Scientist: A proline sits within a helix of our target, a DUF4911 domain-containing protein from a Phycisphaerae bacterium, with leucines around it and a strand alongside. The binder is a nanobody, numbered sequentially rather than by an antibody scheme.

The target is: MKTLRFDIHLRRMEVLPRILLLIARLGGTVQAVRAADGRVDLTIETPDEVAHRFGPQIGRIVEVTEVHPLDVAAEAPAGDA

The starting design is: QVQLQESGGGLVQPGGSLRLSCSASGSITPFYATGWYRQALGKQRELVANINSNGKPTYIDSVKGRFTISRDNAKNMVYLQMNSLKPEDTAVYFCNALAYLDPSKDELELYWGQGTQVTVSS

In silico complex, binder last:
């Protein structure tokens, strides 16, 4: 199991439920969503074998304009730990 | 803050029925989507049923005709009626909701309940 996090840009917020259903269809589990102003911070859990498919598949949704991977369990960037 | 709490789980014989309830508190509306998921021992959490803002339900094939999702917005409640239960329905059942974190900021967030155990055994 692998955790992925994405910054997703949407033209319309009504697309968000379609993204969540896509995640389930691909075999992932949505862990967290925070969304505002057409920006979605999405965290999912996925089998390792299919983890590479999520970004591209989200990006094929018509009203999705950008999909960016984010750090998932970032330690503080202070880097000293 | 929206808080979700499930109830109504328990032990039931095959063919029996249970009604799960999920209460939403803390914030006013849990409303882009809400649904029920389940996690059997050693398995990944899976969708069971979802109901969107227009009230249209969606179900996985294995529960169609047996389970019914509904919501009562006036009481901030979401329900799952489970009929004709089978041993393979045994799992912890979680409700979730995509709801406003802060309506003044127009921010949505996904909230999860803590889960309720359903066991179907003879």
């Amino acid at each position: 199991m692998k955790t992925l996090r994405f910054d997703i840009h949407l033209r319309r917020m009504e697309v968000l439920p379609r993204i969540l259903l896509l995640i389930a269809r691909l075999g992932g589990t949505v862990q967290a969503v925070r969304a505002a102003d057409g920006r979605v911070d999405l965290t999912i859990e996925t089998p390792d074998e299919v983890a590479h498919r999520f970004g591209p598949q989200i990006g094929r949704i018509v009203e999705v304009t950008e999909v960016h991977p984010l750090d998932v369990a970032a330690e503080a960037p202070a880097g000293d730990a | 803050q929206v808080q979700l709490q499930e109830s109504g789980g328990g032990l039931v014989q095959p063919g029996g029925s249970l009604r799960l309830s999920c209460s939403a508190s803390g914030s006013i509306t849990p409303f882009y989507a809400t649904g029920w998921y389940r996690q059997a021992l050693g398995k990944q959490r899976e969708l069971v049923a979802n109901i969107n803002s227009n009230g249209k339900p969606t179900y996985i094939d294995s529960v169609k005709g047996r389970f019914t999702i509904s919501r009562d917005n006036a009481k901030n409640m979401v329900y799952l009626q489970m009929n004709s239960l089978k041993p393979e329905d045994t799992a912890v059942y979680f409700c979730n909701a995509l709801a406003y974190l802060d309506p003044s900021k127009d921010e949505l967030e996904l909230y999860w309940g803590q889960g309720t155990q359903v066991t179907v055994s003879s």

How do they meet?

Colleague: Everything I say about structures and binding is computed, not measured. In the binder's CDR3 loop, Leu108 and Leu110 form backbone hydrogen bonds with the target strand at Ala35 and Val33, while Leu98 reaches the helix. Framework residues Gln44, Arg45 and Trp112 touch target Met1, Thr29 and Gln31, respectively. This design is our initial running best.

Scientist: The first trial is L108G with L110I. Binder Leu108 rests against target Met13, and Leu110 against Val30, Ala32 and Val33. Is the variant predicted to strengthen or weaken binding?

Colleague: To weaken it greatly, with no reliable placement on the target. Glycine removes a side chain and may loosen the paired backbone, while isoleucine's branching may fit poorly.

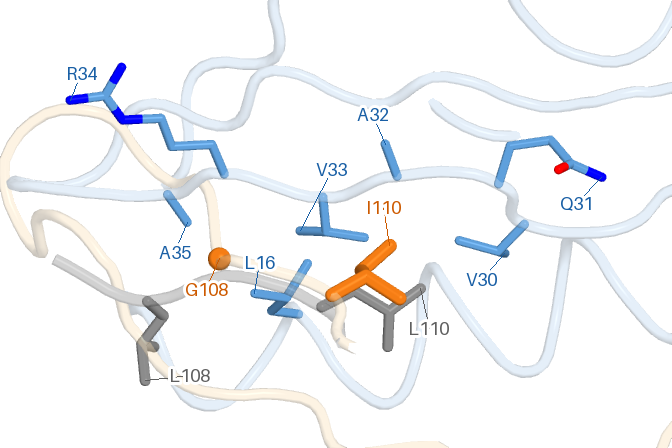
L108G and L110I are overlaid on the earlier pose near target Leu16, Val33 and Ala35, with old side chains gray, new ones orange and target residues blue. Throughout, dashed lines are the polar contacts of just the one model drawn; a bond that most other predictions lack is treated as absent in the text.

Scientist: Binder Leu98 touches target Leu16 and Val33. If we make L98P, plus L108D and L110F at the strand-pairing leucines, do we lose affinity?

Colleague: No, predicted affinity is about the same, but the binder sits differently. Its Pro98 meets target Leu21, while Asp108 and Phe110 make no lasting contact, so this says little about their fit in the original arrangement. The start remains the running best.

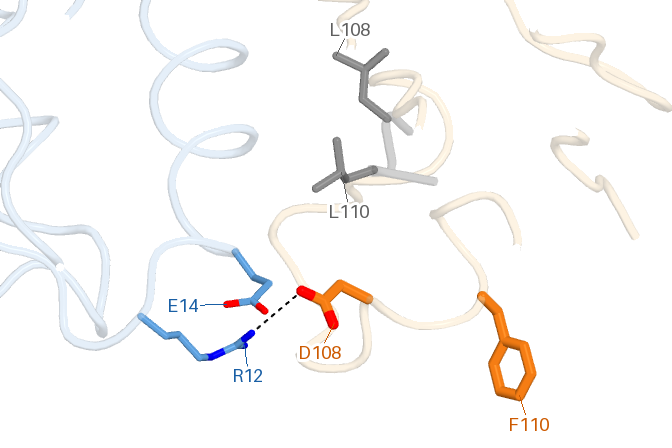
L110F and L108D appear near target Arg12 and Glu14, with the old binder overlaid on the new pose.

Scientist: Binder Glu109 only grazes target Val33 and Arg34, beside Leu108 on Met13. Would L108E with E109Y make the binder better?

Colleague: Probably not; it looks worse, and no clear binding arrangement emerges. A charge may be unwelcome beside nonpolar Met13, though the tyrosine could contribute.

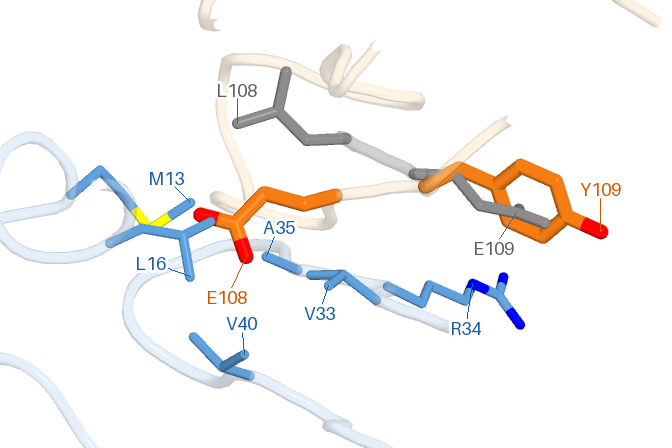
L108E and E109Y are overlaid on the earlier pose near target Met13, Val33 and Arg34.

Scientist: Evaluate L98K with L110Y, which replaces leucines that both lean on target Val33.

Colleague: Predicted affinity decreases sharply, and the pose is uncertain. Burying lysine's charge is probably costly, and tyrosine may crowd the strand.

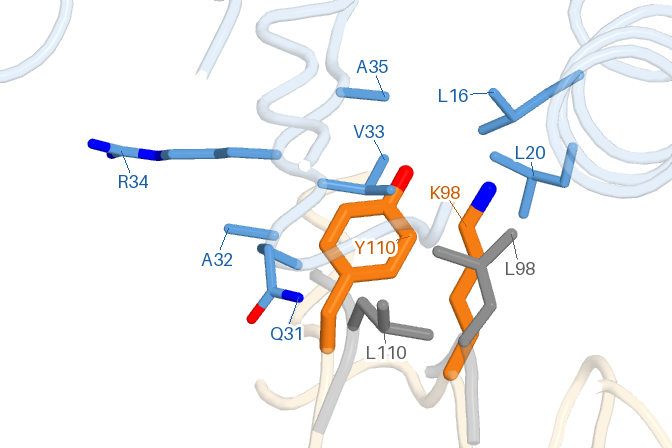
L98K and L110Y are overlaid on the earlier pose near target Leu16, Leu20 and Val33.

Scientist: Binder Tyr32 brushes target Met13 and Pro17, Asp106 skims Ala35 through Asp37, and Leu110 lies along the strand. Does combining Y32F, D106T and L110N hurt binding?

Colleague: Yes, it hurts predicted binding, and the new contacts are unresolved. Asparagine is near leucine's size but polar, so it may cover the target's valines poorly.

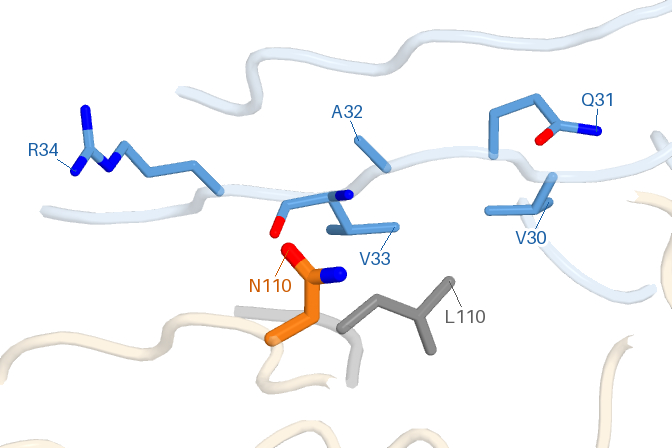
L110N is shown with target Val30 through Arg34.

Scientist: Binder Glu107 forms a salt bridge with target Arg34 and touches Ala36, while Leu98 meets Leu16 and Val33. What do L98E and E107Y do to affinity?

Colleague: They reduce predicted affinity, leaving no dependable pose. Tyrosine cannot keep the salt bridge, and glutamate would bring charge into a greasy patch; either could be responsible.

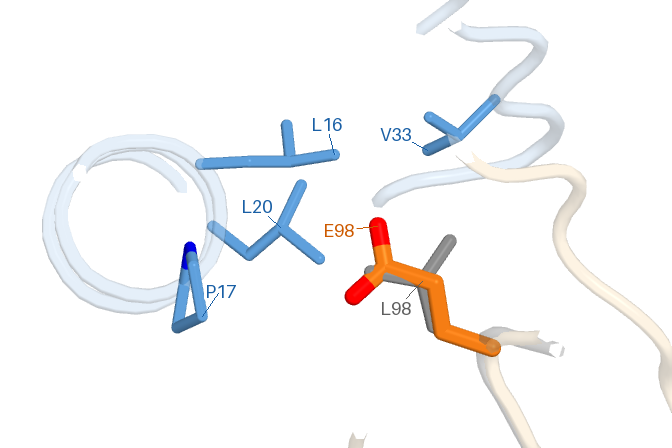
L98E is overlaid on the earlier pose near target Leu16, Leu20 and Val33.

Scientist: L108N and L110D replace the leucines on target Met13 and Val33. Should binding strengthen or weaken?

Colleague: It is predicted to weaken severely, with no settled placement. Both backbones could still hydrogen-bond in principle, which suggests that the nonpolar side chains matter too.

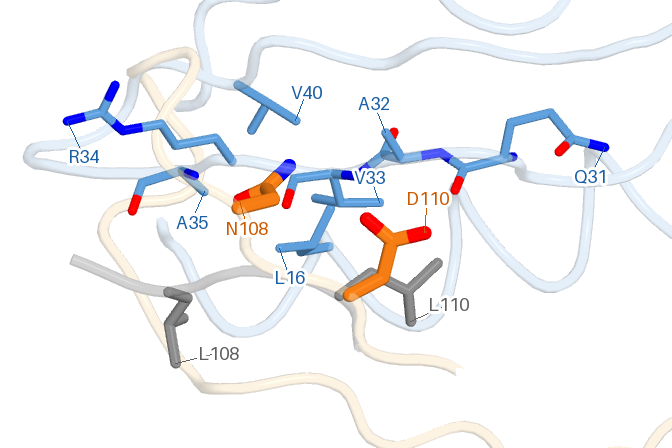
L108N and L110D are overlaid on the earlier pose near target Leu16, Val33 and Ala35.

Scientist: If we make L108Y, E109H and L110H, changing those same leucines and the lightly touching glutamate between them, do we lose affinity?

Colleague: Yes, computed affinity falls, and the contacts cannot be trusted. Rigid, partly polar rings may fit between helix and strand less readily than leucine.

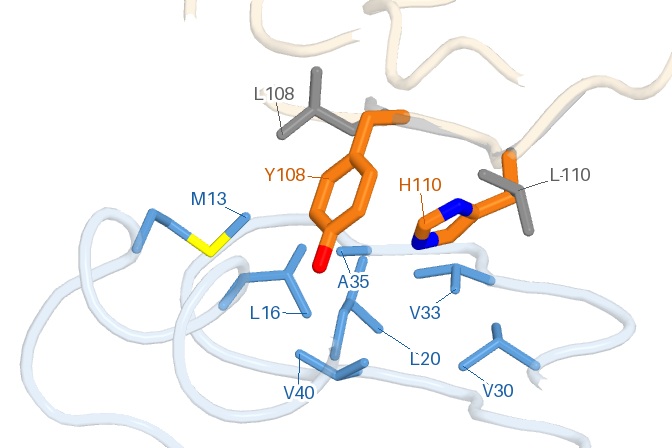
L108Y and L110H are overlaid on the earlier pose near target Met13, Leu20 and Val33.

Scientist: Would L108V with L110V, again at the contacts with target Met13 and Val33, make the binder better?

Colleague: Probably not; it looks worse and lacks a convincing pose. Valine is nonpolar but shorter, so reach may matter at one position or both. This trial cannot separate them.

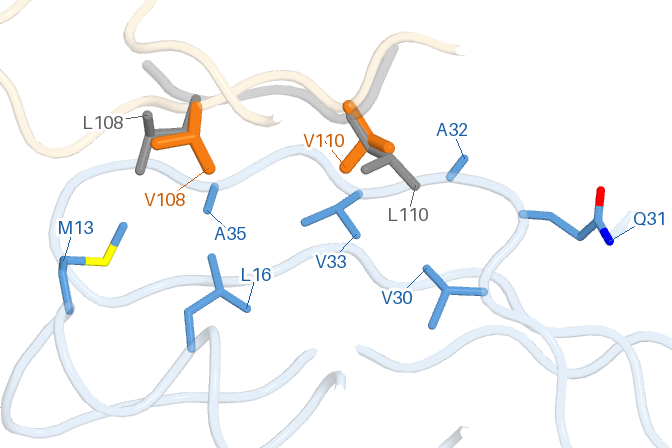
L108V and L110V are overlaid on the earlier pose near target Met13, Val30 and Val33.

Scientist: Evaluate Y32T, E107T and L110W. The old residues graze the target helix, pair with Arg34 and cover the strand, respectively.

Colleague: Expected affinity decreases greatly, and the binder has no well-defined position. Tryptophan may be too bulky, and threonine cannot replace glutamate's charge.

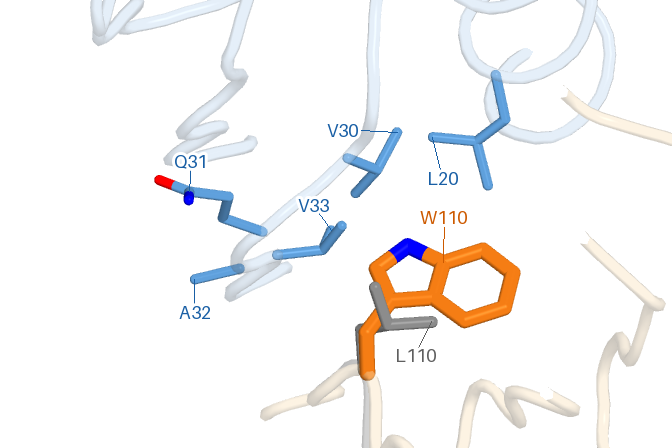
L110W is shown with target Leu20, Val30 and Val33.

Scientist: Binder Asp106 and Glu109 touch the target only lightly, while Leu108 meets Met13. Does combining D106P, L108V and E109S hurt binding?

Colleague: Yes, modelled binding suffers, with no reliable contacts to explain why. Proline restricts the backbone and might distort the loop before it pairs with the strand.

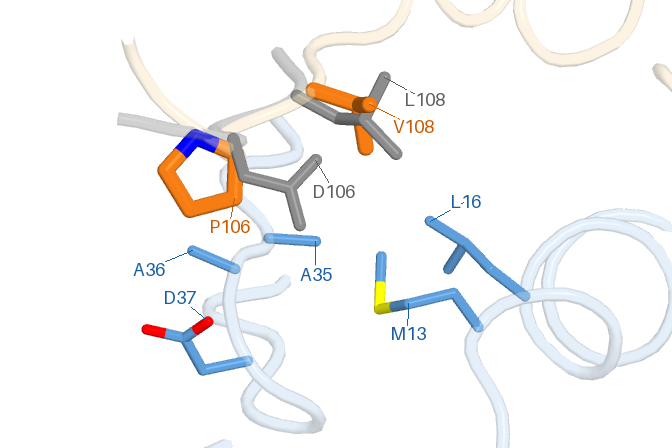
L108V and D106P are shown with target Met13, Ala35 and Asp37.

Scientist: What do E107V, L108H and L110Y do to affinity? Those positions contact target Arg34, Met13 and Val33, respectively.

Colleague: They reduce it in the prediction, and the pose is doubtful. Losing a charge pair while adding rings at both leucine positions plausibly spoils the fit.

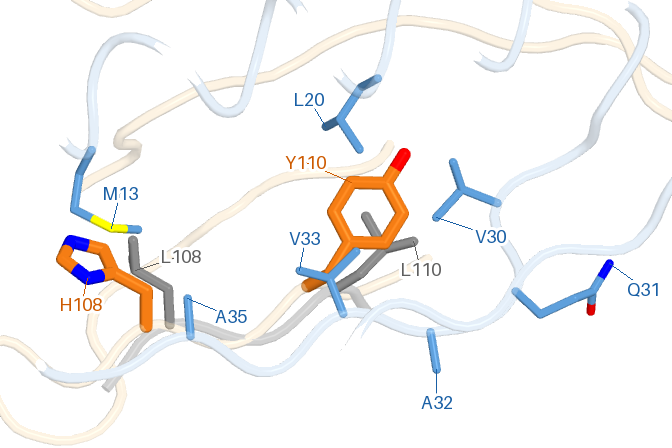
L108H and L110Y are shown with target Met13, Val30 and Val33.

Scientist: Binder Tyr32 skims the target helix, Leu98 rests on Leu16 and Val33, and Leu101 just reaches Arg34. Are Y32H, L98K and L101I together predicted to strengthen or weaken binding?

Colleague: To weaken it greatly, without a credible placement. Both trials containing L98K fare very badly, which fits a penalty for buried charge, though neither isolates it. The start is still the running best.

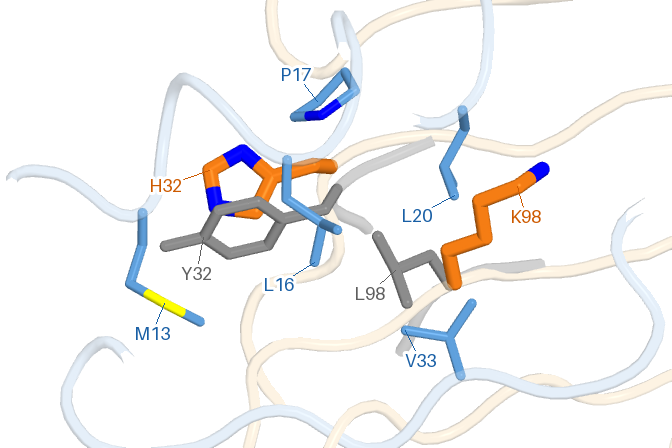
L98K and Y32H are overlaid on the earlier pose near target Met13, Leu16 and Pro17.

Scientist: Binder Ala33, in CDR1, has no consistent contact, and Asp106 brushes target Ala35 through Asp37. If we make A33N and D106E, do we lose affinity?

Colleague: No, we are predicted to gain it, and this becomes the running best. Binder Asn33 settles against target Pro17, while Glu106 only grazes Ala35 and Ala36. Binder Tyr32 now packs against target Met13 and hydrogen-bonds to its backbone, though Arg45 loses its packing on Thr29. A closer fit of CDR1 to the helix may explain the gain, but neither substitution is tested alone.

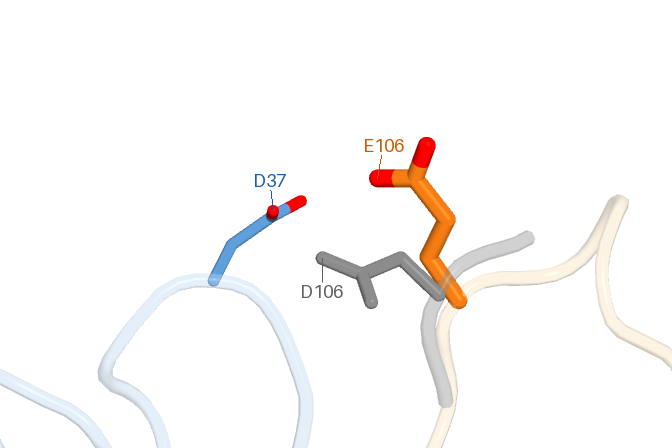
D106E is shown with target Asp37.

Scientist: In that design, binder Tyr32 lies against target Met13, Glu14 and Pro17, hydrogen-bonding to the backbone of the first two. Binder Asn52 grazes Pro17, and Glu106 skims Ala35 and Ala36. Would Y32K, N52V and E106I make it better?

Colleague: Probably not; it looks worse. Binder Lys32 scarcely reaches target Pro17, and Val52 and Ile106 remain marginal. Losing the helix contacts seems to outweigh new hydrogen bonds from binder Gln44 to target Thr29 and from Trp112 to the Gln31 backbone.

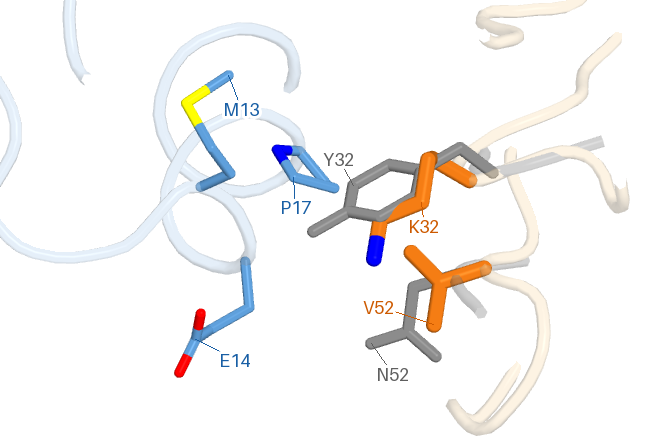
Y32K and N52V are shown with target Met13, Glu14 and Pro17.

Scientist: Evaluate E107Q with L110V. In the running best, Glu107 rests against target Arg34 and Ala36, while Leu110 covers Val30 and Val33 and keeps its backbone pairing.

Colleague: Predicted affinity decreases steeply, and no trustworthy pose remains. Valine may again be too short at binder position 110, although removing the charge at 107 could also matter.

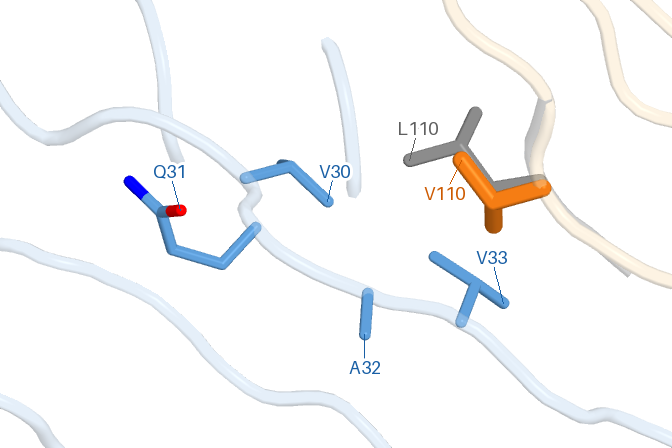
L110V is overlaid on the earlier pose near target Val30 through Val33.

Scientist: Binder Tyr32 holds the target helix, Lys105 has no stable contact, and Leu108 meets Met13 and pairs with Ala35. Does combining Y32L, K105R and L108V hurt binding?

Colleague: No, it helps predicted binding greatly and becomes the running best. Binder Leu32 gives up tyrosine's hydrogen bonds but touches target Leu16 as well as Met13, Glu14 and Pro17. Binder Val108 keeps the old contacts and also meets Leu16, while Arg105 stays unengaged. In the framework, Gln44 gains hydrogen bonds to target Thr29 and the Glu45 backbone, and Arg45 packs against Thr29 again.

Snugger packing around Leu16 is a plausible cause, though no substitution earns the credit alone. L108V also appears in two losing trials, so its companions seem to matter.

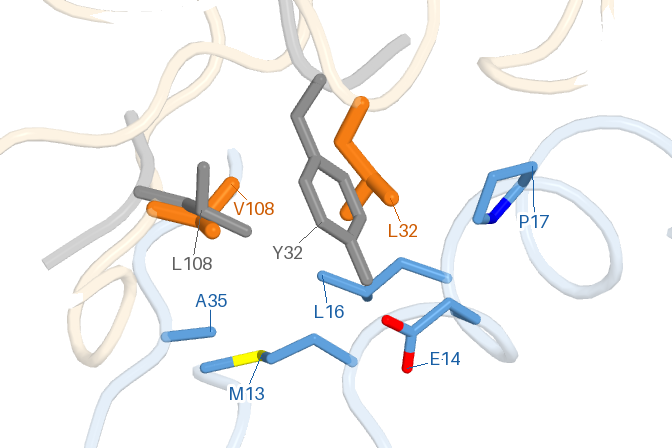
Y32L and L108V are shown with target Met13, Leu16, Pro17 and Ala35.

Scientist: Which design is best overall?

Colleague: That one, carrying Y32L, A33N, K105R, D106E and L108V. It is predicted to bind far better than the start, with a confidently modelled interface.

Its sequence is: QVQLQESGGGLVQPGGSLRLSCSASGSITPFLNTGWYRQALGKQRELVANINSNGKPTYIDSVKGRFTISRDNAKNMVYLQMNSLKPEDTAVYFCNALAYLDPSREEVELYWGQGTQVTVSS

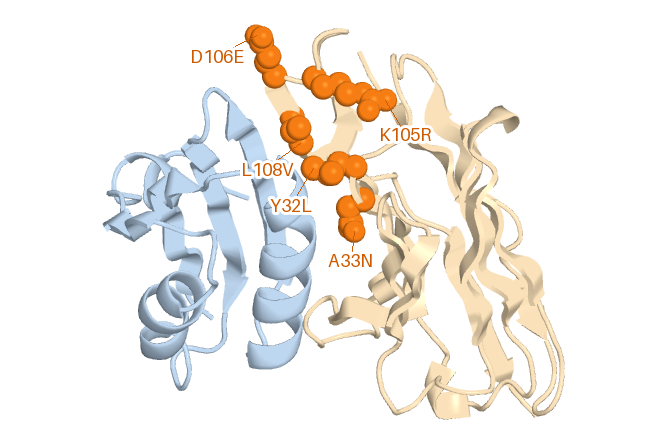
The whole final complex shows the target in pale blue and the binder in pale orange, with side chains that differ from the start as orange spheres.

Scientist: So what does this target want from a binder?

Colleague: The predictions favor a CDR3 that pairs its backbone with target Val33 and Ala35 and covers the neighboring nonpolar surface with aliphatic side chains. That means leucine at binder positions 98 and 110, and leucine or, in the right company, valine at 108. Glu107 is worth keeping, since every variant replacing it fares worse, although its salt bridge is absent from the final interface.

Against the target helix, they favor binder Leu32 over Met13 and Leu16, with Asn33 on Pro17. Binder Asn50 and Thr58 cover target Leu21, and Leu47 meets Ala24. Framework Gln44, Arg45 and Trp112 supply hydrogen bonds around target Thr29 and Gln31.

They disfavor charge at binder positions 32, 98, 108 and 110, glycine at 108, and polar or aromatic replacements along the paired strand. Even isoleucine and valine at 110 appear only in losing variants, and the one variant that replaces Leu110 without a predicted loss sits differently on the target. Because the substitutions always come in groups, each of these preferences remains an inference.